# Mutating a nanobody against a hemerythrin-like protein

The target is a hemerythrin-like domain-containing protein from Pseudomonadota: MKRDPRLIPFSKEHHQTLKLGNYLRRLTEIEADPAITLKQIQALLESANRAVNEDRASLLNHFAEEERLLQPILDQWSDQHFNHQFQAEHQQLRQILLRNEWTLNELIDLGTLLIAHTRFEERSLFPAIENYWALS

The starting nanobody, numbered sequentially along its chain: QVQLVESGGGLVQAGGSLRLSCAASGSVQIVNSYGWYRQAPGKERELVAAIRLSLGRTYYADSVKGRFTISRDNAKNTVYLQMNSLKPEDTAVYYCAAKLFGQKTRYWGQGTQVTVSS

The two are predicted to dock like this:
């Protein structure tokens, strides 16, 4: 199904969100590498912290722009389950992203949340919005 | 290079409660899991409870399920073992342990004595 032009910019930004999310989730592979050293683990921790800090501003802007477009629409709906999940996941992500430093476990969990949130938007929220626009 | 300091042990009557604490310092940002072990006189050290930091999964030995709870305060890098309905067979030295990501070795605390009187 072709994405509505009003949502295409957000779906394009989701490519980078998924790239970061997948990078962070791959940190779990440390446990499967029998040759990895403590120095290498510390370097991965530092690189992952840097990657999140470098993406923070664009991620926060992405959430704000999605809210600007979608919040007025979602507020009108009688069933608020999408609106509640949308707001809750953005708030959770903001709380994590407003920090400057994360443990390795927190980075892995952030990766999981970024992927799950992106999937929620692409697979559930955006189609519901598109159906609303088609009927309006 | 994780340092672990246990506290909260002592003497308690059967049926009573104790809360053990384990303060962690050093390379805490790369800790994968914490565990509580115990060793009674003449017995092997055994795992009592563990918590994996990612997703917060917990494990309990059958002998303590429903009576003991492991928990963590991320801000203080402190792990707790709440021990309720204590029995004389819970008498042991309790040790906190930490496992780092990608490492098989554990870091150990000095241990804290728990004695449960009948």
């Amino acid at each position: 199904m072709k994405r509505d032009p009003r949502l295409i910019p957000f779906s394009k930004e989701h490519h980078q969100t998924l790239k970061l999310g997948n990078y962070l989730r791959r940190l779990t592979e440390i446990e499967a590498d029998p040759a990895i050293t403590l120095k290498q683990i510390q370097a991965l921790l530092e690189s992952a912290n840097r990657a999140v800090n470098e993406d923070r501003a664009s991620l926060l802007n992405h959430f704000a722009e999605e809210e600007r477009l979608l919040q007025p629409i979602l507020d009108q709906w009688s069933d608020q389950h999408f609106n509640h999940q949308f707001q809750a996941e953005h708030q959770q992500l903001r709380q994590i992203l407003l920090r400057n430093e994360w443990t390795l476990n927190e980075l892995i969990d952030l990766g999981t949340l970024l992927i799950a949130h992106t999937r929620f938007e692409e697979r559930s929220l955006f189609p519901a919005i598109e159906n609303y626009w088609a009927l309006s | 290079q994780v340092q672990l300091v246990e506290s909260g042990g002592g003497l308690v009557q059967a049926g009573g409660s104790l809360r053990l604490s384990c303060a962690a310092s050093g390379s805490v940002q790369i800790v994968n899991s914490y565990g509580w072990y115990r060793q009674a006189p003449g017995k092997e050290r055994e795992l009592v409870a563990a918590i994996r930091l990612s997703l917060g999964r917990t494990y309990y030995a059958d002998s303590v399920k429903g009576r003991f709870t492991i928990s963590r305060d991320n801000a203080k890098n402190t792990v707790y073992l709440q021990m309720n309905s204590l029995k004389p067979e819970d008498t042991a030295v309790y040790y906190c342990a930490a496992k780092l990501f990608g490492q098989k070795t554990r870091y150990w605390g000095q241990g804290t004595q728990v004695t449960v009187s009948s």

All structures and binding outcomes here are computed predictions, not measurements.

Round 1. F101K puts lysine in place of a CDR3 phenylalanine that rests against target E31, L104, N105 and I108. Predicted affinity falls sharply, and the starting design remains the incumbent. No reliable pose emerges for the variant. Although lysine could in principle pair with the target's E31, a thin, charged chain is probably a poor substitute for a ring lying against leucine and isoleucine.

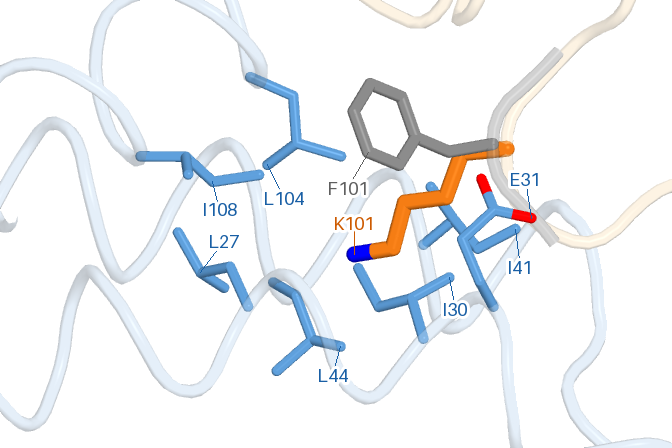
F101K overlaid on the earlier pose near target E31, L104 and I108, with the old side chain gray, the new one orange and target residues blue. In every panel, a dashed line is a polar contact in that particular model; the discussion ignores those that don't recur across predictions.

Round 2. K99R changes a CDR3 lysine that forms a salt bridge with target E31. Predicted affinity holds about level, so K99 stays. Arginine makes the same bridge, and binder S54 gains contact with target N105. Either positive side chain seems able to serve this glutamate.

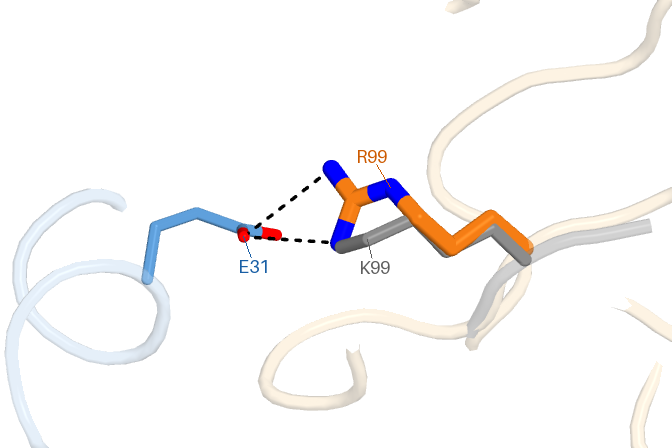
K99R beside target E31.

Round 3. Q29L alters a CDR1 glutamine that lies against target L45 and T103, hydrogen-bonds to E101 and pairs backbone to backbone with L104. Predicted affinity falls, and the mutation is dropped. Leucine keeps the packing and backbone pairing, and binder I30 picks up target L38. However, leucine can only touch E101, having no polar tip, and the lost hydrogen bond is the likely cost.

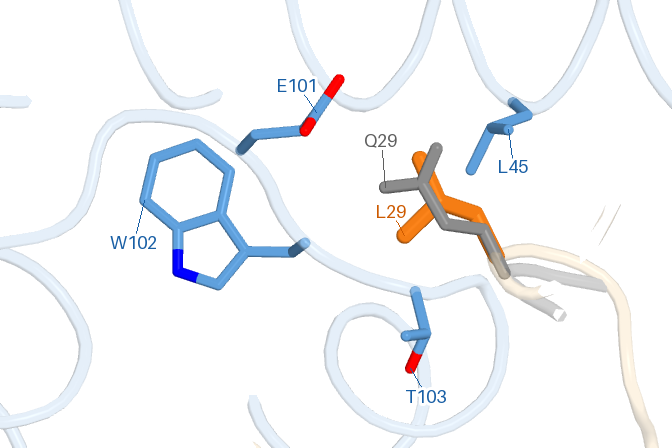
Q29L among target L45, E101, W102 and T103.

Round 4. L53F places an aromatic ring in CDR2, where leucine leans on target N105. The result is little change in predicted affinity, and the incumbent stands. The ring only grazes N105, and binder S54 loses its backbone hydrogen bond to that residue. Meanwhile, binder N32 and L55 gain backbone bonds to target N105 and D109 respectively, and binder I30 reaches target L104. These shifts may roughly cancel.

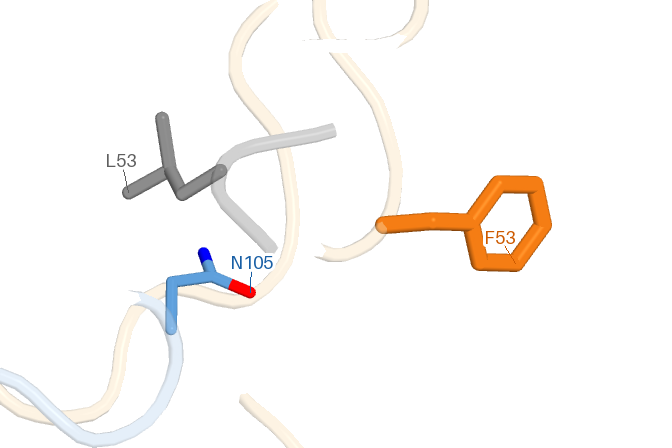
L53F beside target N105, with the old binder overlaid on the new pose.

Round 5. F101W enlarges the CDR3 ring that sits against target E31, L104, N105 and I108. Predicted affinity rises, and this variant becomes the incumbent. Tryptophan keeps those contacts, extends to the target's T28 and I30, and hydrogen-bonds to N105. Binder L55 also gains a backbone bond to target D109. The indole probably suits this mixed patch because it offers both a broad nonpolar face and an NH donor.

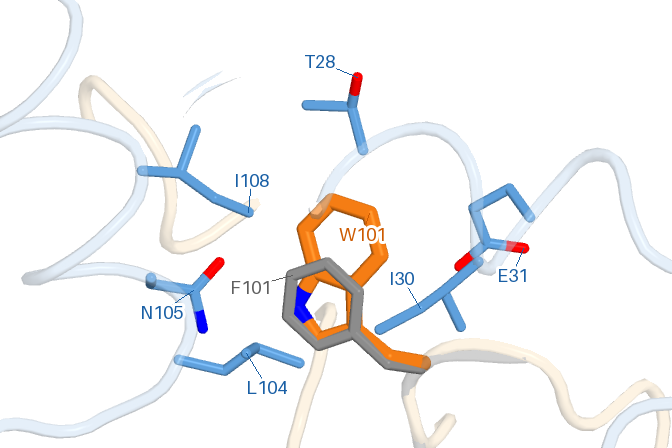
F101W among target T28, I30, E31, L104, N105 and I108.

Round 6. I30M replaces the binder's CDR1 isoleucine, which in the incumbent nestles against target L38 and I41. A steep fall in predicted affinity follows, and isoleucine is retained. The variant cannot be placed on the target with confidence. Methionine is also hydrophobic, so shape may be the issue: it is longer and more flexible than the compact, branched isoleucine.

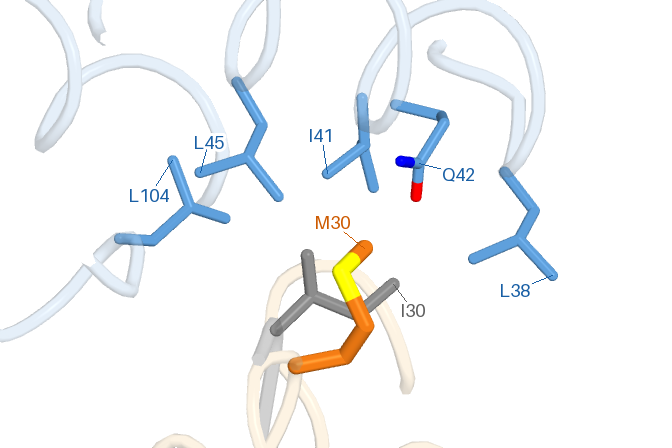
I30M near target L38, I41, Q42, L45 and L104.

Round 7. L55G removes the side chain of a CDR2 residue whose backbone hydrogen-bonds to target D109. Predicted affinity rises, and the new incumbent carries F101W/L55G. Glycine makes the same backbone bond, so the contacts do not explain the gain. One possibility is that glycine, which tolerates backbone angles that strain other residues, lets the loop turn more comfortably.

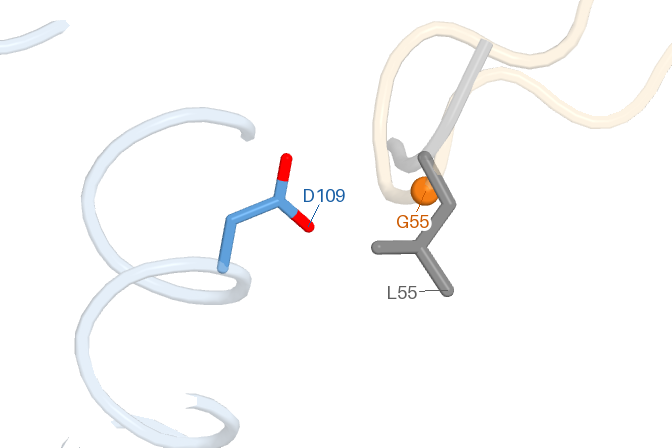
L55G beside target D109.

Round 8. S54E mutates the neighbouring CDR2 serine, which touches target N105, bonds to it through the backbone and also hydrogen-bonds to D109. Predicted affinity falls a long way, leaving the incumbent in place. There is no trustworthy pose to inspect. Glutamate may simply be too large here, and it would also bring negative charge close to the target's D109.

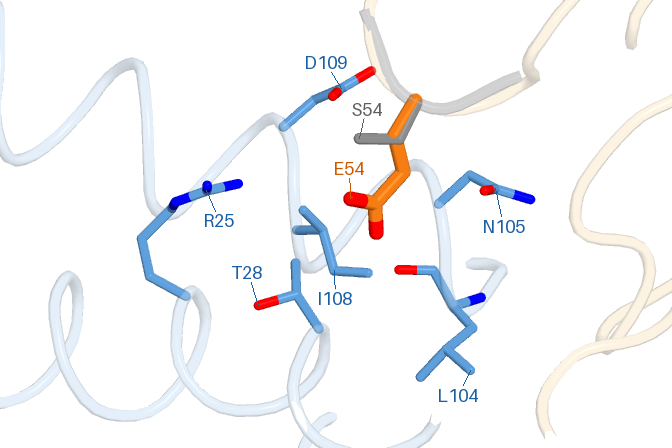
S54E overlaid on the earlier pose near target R25, N105, I108 and D109.

Round 9. G102V adds a side chain to a CDR3 glycine that just brushes target I30, E31, I36 and I41. The variant is discarded after a large fall in predicted affinity. It yields no dependable pose. Nearby hydrophobic residues do not guarantee an empty pocket: valine may crowd the target, or prevent a loop shape that glycine allows.

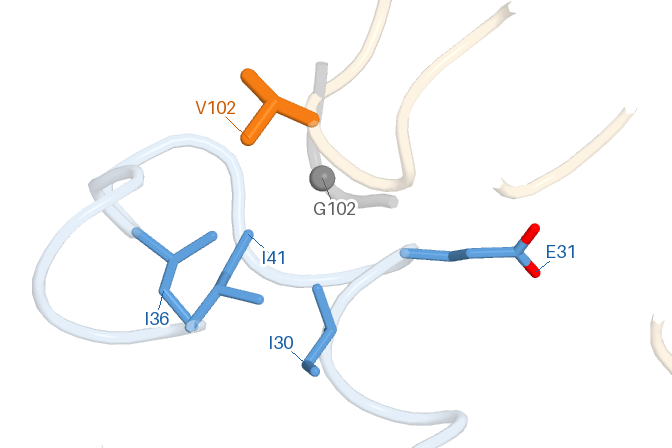
G102V near target I30, E31, I36 and I41.

Round 10. L53A shortens the CDR2 leucine that rests on target N105. Predicted affinity falls, so L53 stays. Alanine hardly reaches N105, binder V31 and S54 lose their backbone bonds to it, and binder N32 lets go of target E31. New contacts, from binder I30 to target L45, N32 to target N105 and R52 to target D109, apparently do not compensate. Phenylalanine also made scant contact yet was tolerated, which suggests that bulk here helps support the surrounding loops.

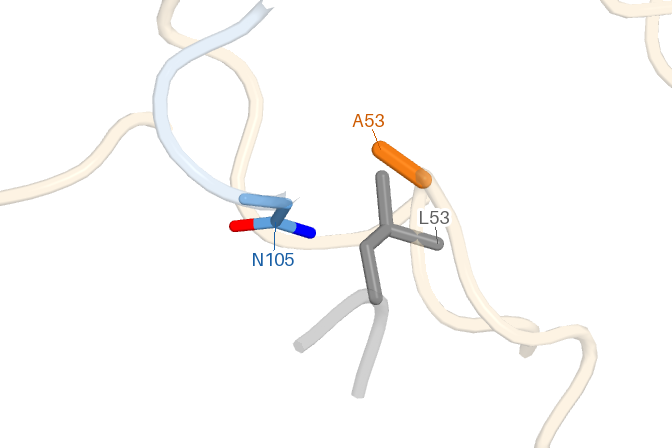
L53A beside target N105.

Round 11. Q103R swaps a CDR3 glutamine lying against target L38 for arginine. Predicted affinity is essentially unchanged, and the mutation is not carried forward. Arginine keeps the L38 contact and adds a hydrogen bond to the backbone of target I36. An extra bond can be worth little, perhaps because a long side chain gives up freedom and contact with water to make it.

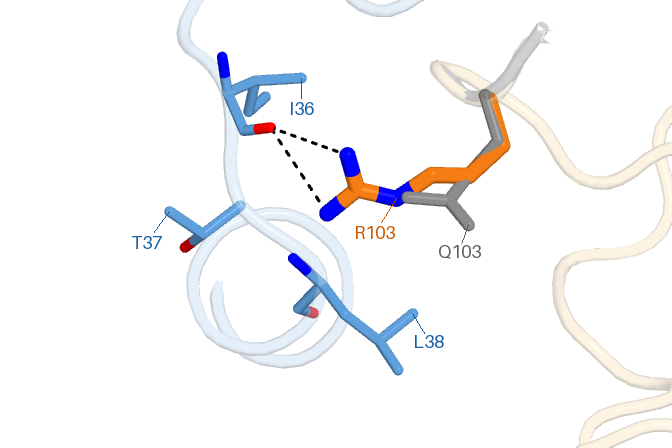
Q103R near target I36, T37 and L38.

Round 12. I30Y introduces tyrosine where the binder's isoleucine now contacts target I41. Predicted affinity falls heavily, and the incumbent is kept. The ring spreads over target I41, Q42 and L45, and binder S54 gains contact with target I108. Yet hydrogen bonds vanish across the interface: binder Q29 to target E101, N32 to target E31, and S54 to target D109. Taken with methionine, this suggests that a longer side chain disturbs how the nanobody sits.

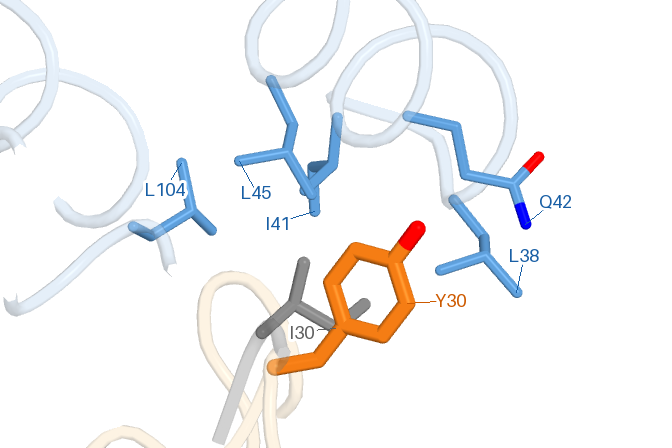
I30Y near target L38, I41, Q42, L45 and L104.

Round 13. S54N puts an amide in place of the CDR2 serine bonded to target N105 and D109. The fall in predicted affinity is large, and serine stays. Asparagine reproduces the serine's contacts and binder W101 gains packing against target N105, but binder G55 loses its backbone bond to target D109. The contacts only partly account for so large an effect. Since asparagine is neutral, size looks a likelier problem than charge.

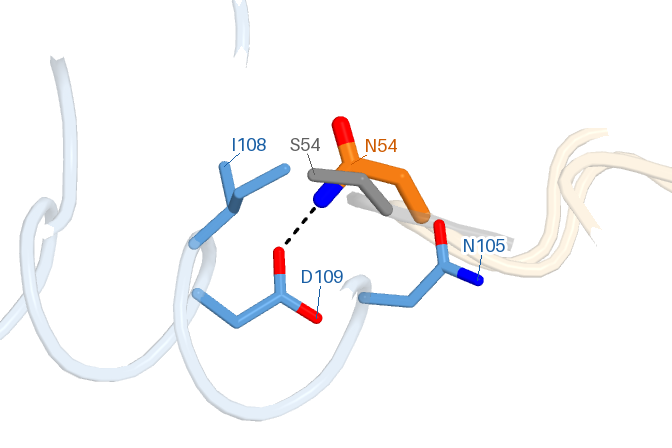
S54N near target N105, I108 and D109.

Round 14. Q29H replaces the CDR1 glutamine that hydrogen-bonds to target E101 while touching L45, T103 and the backbone of L104. Predicted affinity falls, and Q29 is retained. Histidine preserves everything except the E101 bond, the same one that leucine lost. Polarity alone seems insufficient: the donor probably needs glutamine's reach and flexibility.

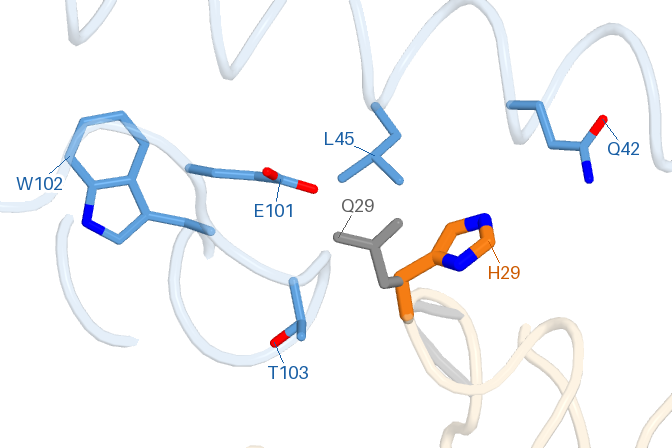
Q29H among target Q42, L45, E101, W102 and T103.

Round 15. S54K brings a positive charge to the CDR2 position where serine bonds to target N105 and D109. The incumbent stands, as predicted affinity falls steeply. No convincing pose is found. A charge complementary to the target's D109 does not rescue a long side chain, which supports the idea that space here is tight.

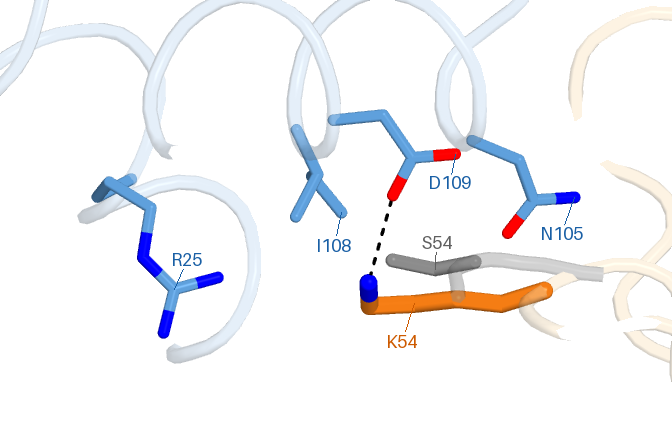
S54K near target R25, N105, I108 and D109.

Round 16. W101F restores the original CDR3 ring, replacing the tryptophan that covers target T28, I30, E31, L104 and I108 and hydrogen-bonds to N105. Predicted affinity falls, so tryptophan stays. Phenylalanine still touches N105 but cannot donate a hydrogen bond, and it no longer reaches the target's T28 and I30. The indole's advantage thus holds with G55 present, though its size and its NH cannot be credited separately.

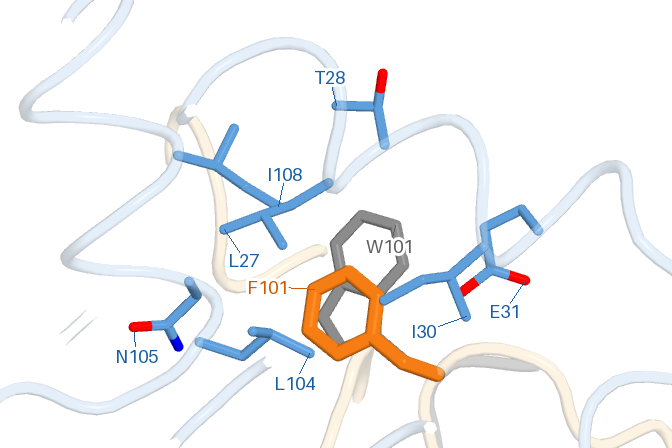
W101F among target T28, I30, E31, L104, N105 and I108.

Round 17. S54D substitutes a short acidic side chain for the CDR2 serine that engages target N105 and D109. Predicted affinity falls sharply, and the mutation is set aside. Aspartate keeps the N105 contacts but loses the bond to D109, as expected when a carboxylate replaces a hydroxyl donor. Repulsion may contribute, but the feature common to all the replacements tried here is that they are larger than serine.

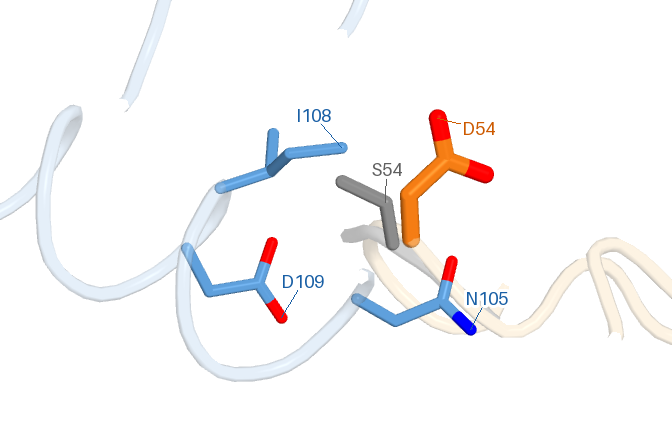
S54D near target N105, I108 and D109.

Round 18. G102I places isoleucine at the CDR3 glycine that skims target I30, E31, I36 and I41. Predicted affinity falls far below the incumbent's, and glycine remains. As with valine, no pose is reliable. Both residues branch close to the backbone, so crowding and loop strain are equally plausible reasons.

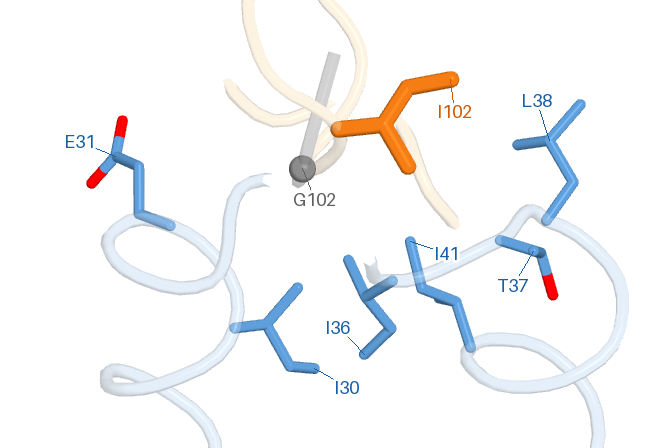
G102I near target I30, E31, I36, T37, L38 and I41.

The best design is F101W/L55G, with predicted affinity far above that of the start and a modelled interface of moderate confidence: QVQLVESGGGLVQAGGSLRLSCAASGSVQIVNSYGWYRQAPGKERELVAAIRLSGGRTYYADSVKGRFTISRDNAKNTVYLQMNSLKPEDTAVYYCAAKLWGQKTRYWGQGTQVTVSS

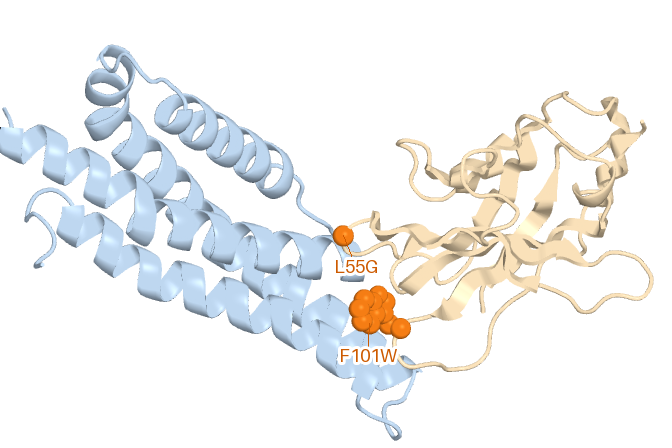
The final complex, with the target pale blue, the binder pale orange and the side chains that differ from the start shown as orange spheres.

For this target, the predictions favor a large aromatic residue at binder position 101, ideally tryptophan, covering the patch around target L104 and I108 and hydrogen-bonding to N105. In CDR1 they favor glutamine at 29 to reach target E101, and compact isoleucine at 30 against target I41. In CDR2 they favor some bulk at 53, a small serine at 54 bonded to target N105 and D109, and glycine at 55. Lysine and arginine fare similarly at 99, opposite target E31, as do glutamine and arginine at 103, beside target L38.

The final model also links binder V31 to target N105, binder N32 to target E31, and framework K76 to target E106, but these positions remain untested. The predictions argue against lysine at 101, longer side chains at 30, larger ones at 54 whatever their charge, and branched replacements for the glycine at 102.